Substitutions in a nanobody directed at a PemK-like protein

An isoleucine projecting from a helix of the target, a PemK-like protein, lay where all three binding loops (CDRs) of the starting nanobody met. Every structure and binding outcome described here was computed rather than measured.

Target sequence: MKIWEIWFAKFPFEEDPSIEKERPVIILNVDPLEVLSVKVTSHKIRNEDEYDIAIEHWQEAGLRKPSVARISKAMFLDNNKFEYKIGTLHDDDKVSIFTKYKEYIERNN

Starting nanobody: QVQLQESGGGLVQAGGSLRLSCTYSGQTRRIVQLGWFRQAPGKERETVATIFTLDGSTQYADAVKGRFTISRDNAKDTVYLEMNSLKPEDTAVYYCASLRLVGAGKYEDNWGQGTQVTVSS

Numbering is sequential along each chain and follows no antibody scheme. The isoleucine was target Ile105. CDR2 lay along its helix, CDR3 reached the target segment from Ala74 to Phe76, and CDR1 formed salt bridges with target Asp31 and Glu34. Each candidate carried substitutions in the best nanobody so far, called the reference.

1. Y107M replaced a CDR3 tyrosine that rested against target Tyr104 and Ile105. The predicted effect was favorable for binding, and the candidate became the reference. Methionine kept those contacts and added target Asn108, while the backbone hydrogen bond of binder Gly105 moved from target Ala74 to Ser72. The flexible side chain may have let the loop settle more closely.

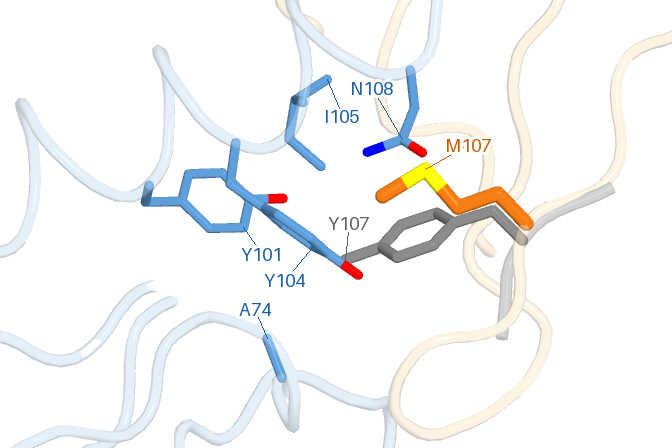
Y107M near target Tyr104, Ile105 and Asn108, with the old side chain gray, the new one orange and target residues blue. These views use one predicted model apiece and draw its polar contacts as dashes; some don't hold up in repeat predictions, and the text doesn't count them.

2. F52Y/G103F changed a CDR2 phenylalanine lying on target Lys102, Ile105 and Glu106, and a CDR3 glycine grazing target Ala74 and Met75. The variant showed much poorer predicted binding. Tyr52 added a hydrogen bond to target Glu106 and Phe103 reached target Glu14, Pro17 and Met75, but binder Gln59 and Ala104 lost contacts. Either enlargement may have displaced its neighbors.

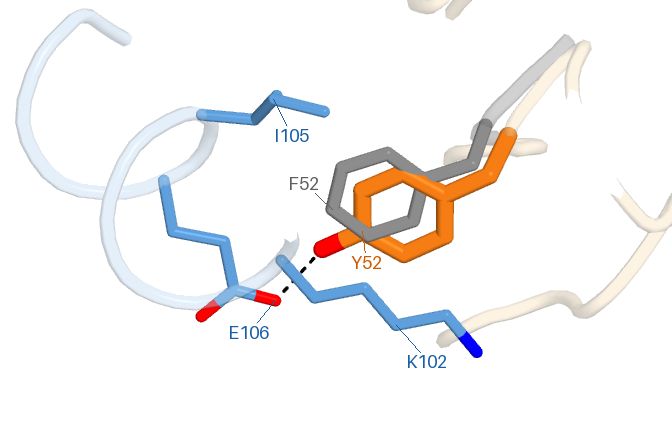
F52Y beside target Lys102, Ile105 and Glu106.

3. L101F/A104I enlarged a CDR3 leucine touching target Ala74, Met75 and Phe76, and an alanine touching target Phe11, Lys73 and Met75. Predicted affinity stayed about level with the reference, which was kept. Phe101 extended to target Leu36, Tyr101 and Ile105, and Ile104 to target Pro12 and Glu14. This surface apparently accepted bulk without rewarding it.

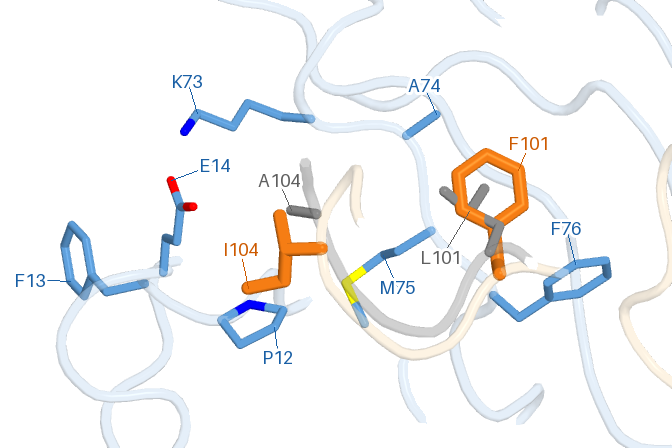
L101F/A104I with target Pro12, Glu14 and Lys73 through Phe76.

4. R30F/A104K replaced the same alanine and a CDR1 arginine that paired with target Glu34 and leaned on Phe76. The computed effect was strongly unfavorable for binding. Phe30 met target Pro32 and Phe76 but could form no salt bridge, while Lys104 hydrogen-bonded to the backbone of target Pro12. The lost charge pair was a plausible cause, as was a new positive charge near target Lys73.

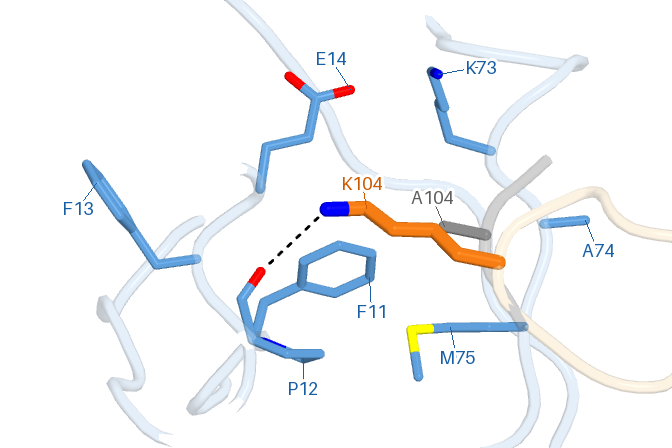
A104K among target Phe11, Pro12, Lys73 and Met75.

5. L54Y/S57E altered CDR2, where the leucine contacted target Leu28, Asn29 and Phe98, and the serine hydrogen-bonded to target Lys102. The variant was predicted to bind far more poorly. It could not be placed reliably on the target, so no contacts were available to explain the loss.

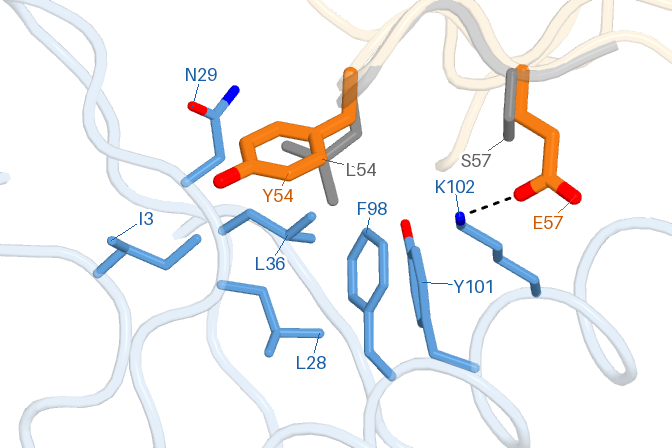
L54Y/S57E in the region of target Leu28, Asn29, Phe98 and Lys102.

6. Q33R/M107K replaced a CDR1 glutamine that touched target Ile105 and hydrogen-bonded to Glu106 and Asn109, together with the methionine on target Tyr104, Ile105 and Asn108. Predicted affinity improved over the reference, and both substitutions were carried forward. Arg33 stayed against target Ile105, and Lys107 hydrogen-bonded to the backbone of target Tyr104 and Arg107. Positive charge may suit the exposed carbonyls at this helix end, although neither substitution was tested alone.

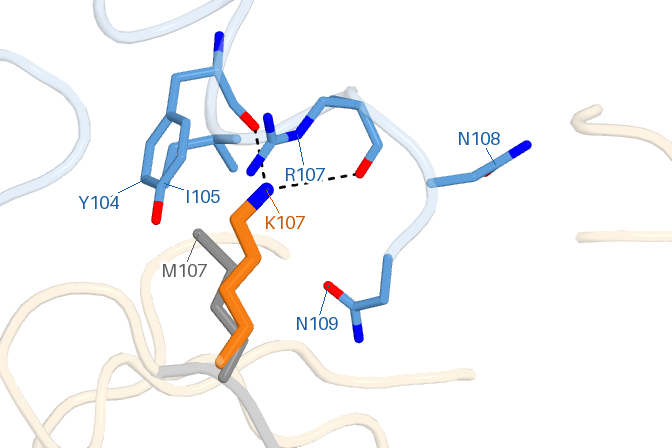
M107K with target Tyr104, Ile105, Arg107 and Asn108.

7. L54V/L99T shortened the CDR2 leucine on target Leu28, Asn29 and Phe98, and a CDR3 leucine on target Ile105. The modelled effect on binding was highly unfavorable. No dependable arrangement of the complex emerged, so a loss of hydrophobic packing remained only a conjecture.

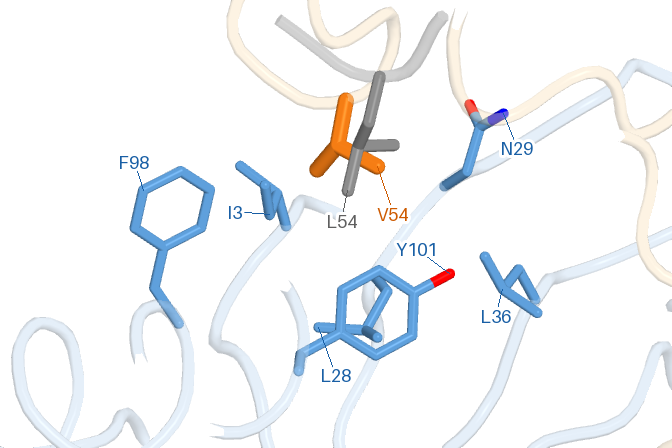
L54V in the region of target Leu28, Asn29 and Phe98.

8. L54D/G105T changed the same CDR2 leucine and the CDR3 glycine whose backbone bonded to that of target Ser72. The variant showed much weaker computed binding. Asp54 remained against target Asn29 and Phe98, while Thr105 touched target Ser72 and Lys73 without the backbone bond. A carboxylate beside an aromatic ring may have been costly, as may a side chain where the loop ran close to the target.

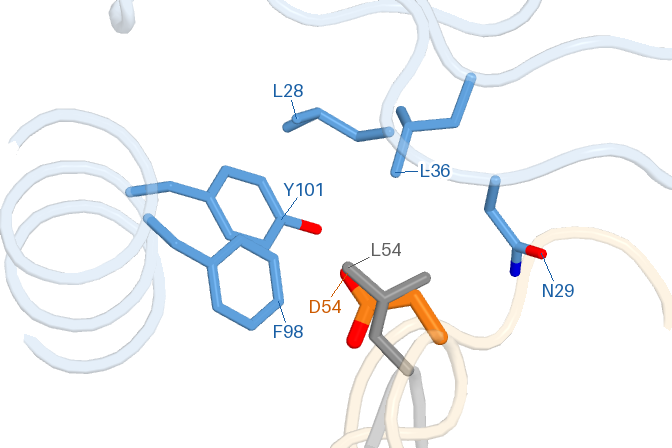
L54D beside target Leu28, Asn29 and Phe98.

9. R29Q replaced a CDR1 arginine that by now only brushed target Leu33 and Glu34. Predicted affinity was essentially retained, and the reference stood. Glutamine likewise skimmed target Glu34, suggesting that this peripheral position contributed little.

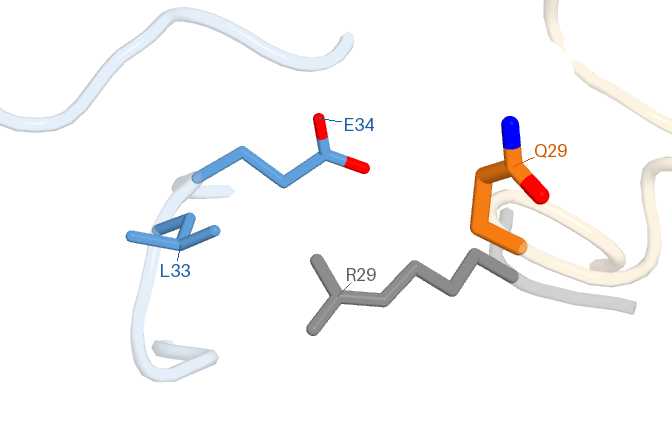
R29Q near target Leu33 and Glu34.

10. R33F/G105I exchanged the arginine on target Ile105 and the glycine bonded to target Ser72 for hydrophobic residues. The predicted effect was strongly unfavorable for binding. Phe33 spread over target Ile105, Glu106 and Asn109, and the new isoleucine met target Glu14 and Lys73 without the backbone bond. Losing the charge, the conformational freedom of glycine, or both probably outweighed the added packing.

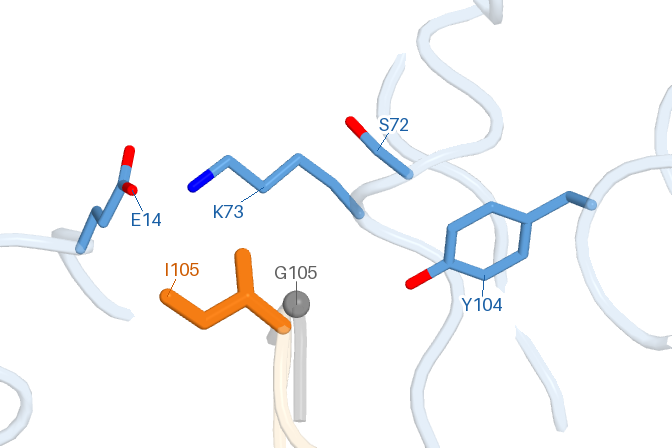
G105I with target Glu14, Ser72 and Lys73.

11. R33K/F52Y changed that arginine on target Ile105 and the phenylalanine on target Lys102, Ile105 and Glu106. The variant showed far poorer predicted binding. Lys33 formed a salt bridge and Tyr52 a hydrogen bond with target Glu106, while binder Thr50 lost contact with it. The new polar bonds may not have repaid the cost of shedding water. Sharing F52Y with candidate 2 cast suspicion on the hydroxyl without isolating it.

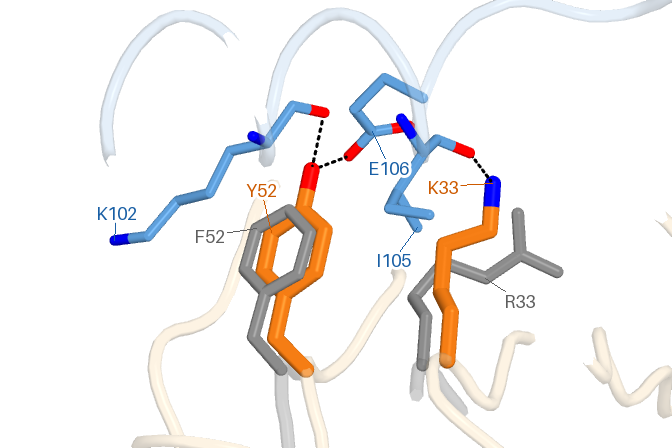
R33K/F52Y beside target Lys102, Ile105 and Glu106.

12. R33P/F52H replaced the same pair, both of which contacted target Ile105. Computed affinity fell far below that of the reference. The binding geometry was too uncertain to read, though proline could have distorted the backbone and histidine could have been too polar.

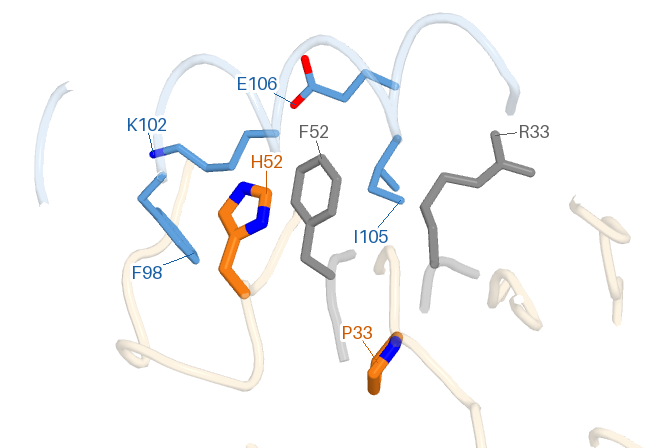
R33P/F52H in the region of target Phe98, Lys102, Ile105 and Glu106.

13. L54F/L101I changed the leucine on target Leu28, Asn29 and Phe98, and the leucine now on target Ala74, Phe76 and Ile105. The expected effect was unfavorable for binding. Ile101 kept the same partners, whereas Phe54 left target Leu28 and reached Ile3 and Tyr101. The ring may have been too large for this patch.

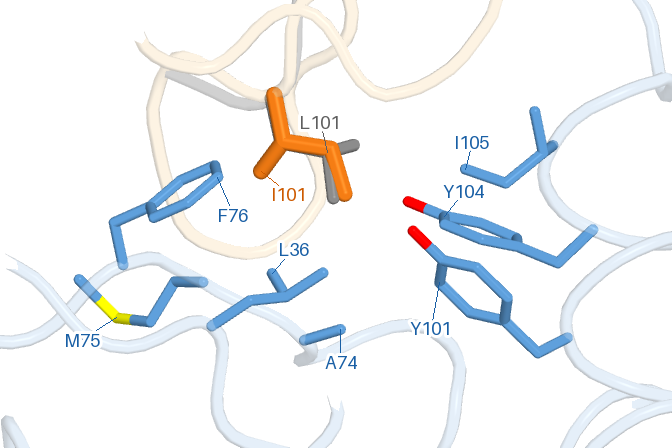
L101I among target Ala74, Phe76 and Ile105.

14. L54I alone replaced the leucine on target Leu28, Asn29 and Phe98 with its isomer. The variant showed practically unchanged predicted binding and was not adopted. Isoleucine traded target Leu28 for Tyr101, consistent with a patch that accepts aliphatic side chains of this size.

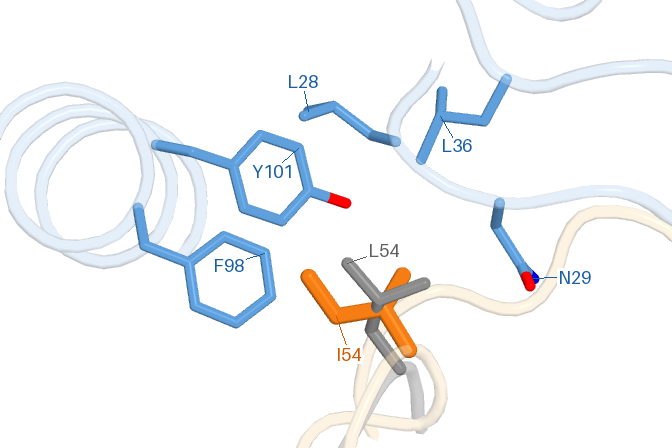
L54I with target Leu28, Asn29, Phe98 and Tyr101.

15. L101I/A104L altered the leucine on target Ala74, Phe76 and Ile105, and the alanine now lying loosely by target Phe11, Glu14 and Ser72 through Met75. Modelled affinity was roughly retained, leaving the reference in place. Ile101 preserved its contacts, and Leu104 settled against target Phe11, Pro12, Glu14, Lys73 and Met75, perhaps offsetting the lost backbone bond of binder Gly105. The tolerance of L101I here pointed to L54F as the likelier liability in candidate 13.

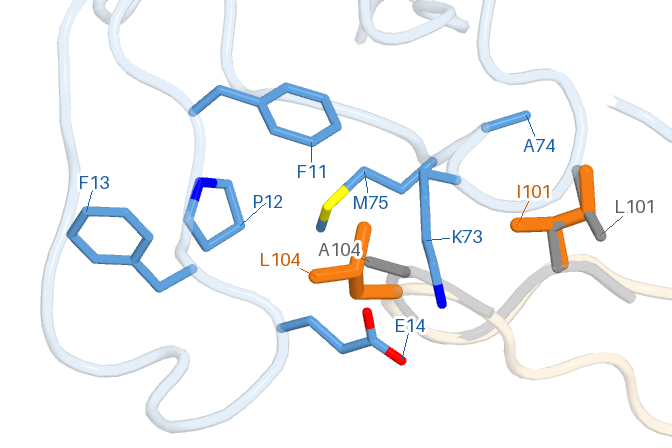
L101I/A104L with target Phe11, Pro12, Glu14, Lys73 and Met75.

16. F52L/G103R replaced the phenylalanine on target Lys102, Ile105 and Glu106, and the glycine at the edge of target Ala74 and Met75. The predicted effect was favorable for binding, and the candidate became the reference. Leu52 held the same partners and Arg103 made little contact, but binder Arg33 gained hydrogen bonds to target Asn108 and the backbone of target Ile105 and Glu106. The smaller leucine may have let Arg33 approach the helix end, although a contribution from G103R could not be excluded.

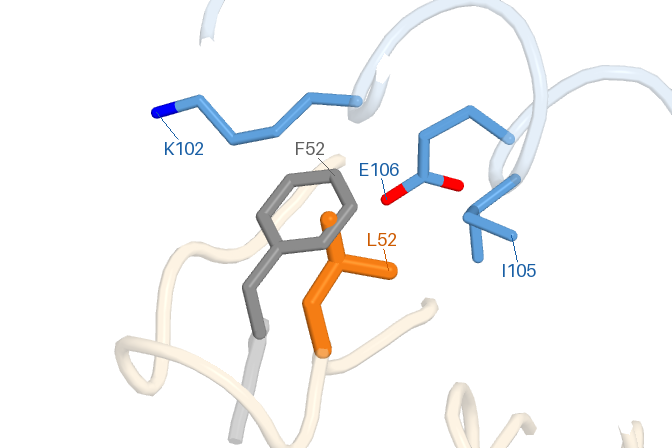
F52L beside target Lys102, Ile105 and Glu106.

Candidate 16 was the best design overall. It differed from the start by Q33R/F52L/G103R/Y107K and was predicted to bind far better, through a confidently modelled interface.

Final nanobody: QVQLQESGGGLVQAGGSLRLSCTYSGQTRRIVRLGWFRQAPGKERETVATILTLDGSTQYADAVKGRFTISRDNAKDTVYLEMNSLKPEDTAVYYCASLRLVRAGKKEDNWGQGTQVTVSS

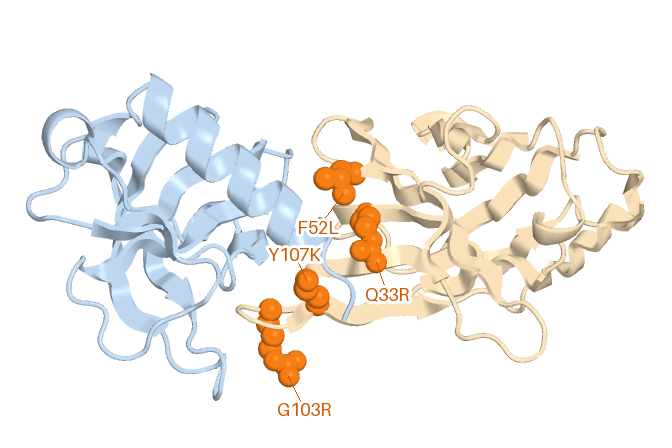
The whole final complex, with the target pale blue, the nanobody pale orange and the side chains of Q33R/F52L/G103R/Y107K as orange spheres.

Taken together, the predictions favored a hydrophobic collar around target Ile105, supplied by binder Val32, Leu52, Leu99 and Leu101, and a leucine-sized aliphatic residue at binder position 54 against target Phe98. They also favored long, positive side chains, binder Arg33 and Lys107, bonded to the backbone at the end of the target helix. The best design kept salt bridges from binder Arg30 to target Glu34 and from binder Asp55 to target Lys102, as well as binder Gly105 against target Ser72. Binder positions 29, 101 and 104 tolerated some variation without gain.

The changes to avoid, all judged from paired substitutions, were tyrosine or histidine at binder position 52; aromatic, charged or smaller residues at 54; branched residues in place of Gly105; and replacement of Arg30, Arg33 or Leu99. Additional contacts alone were no assurance of better predicted binding.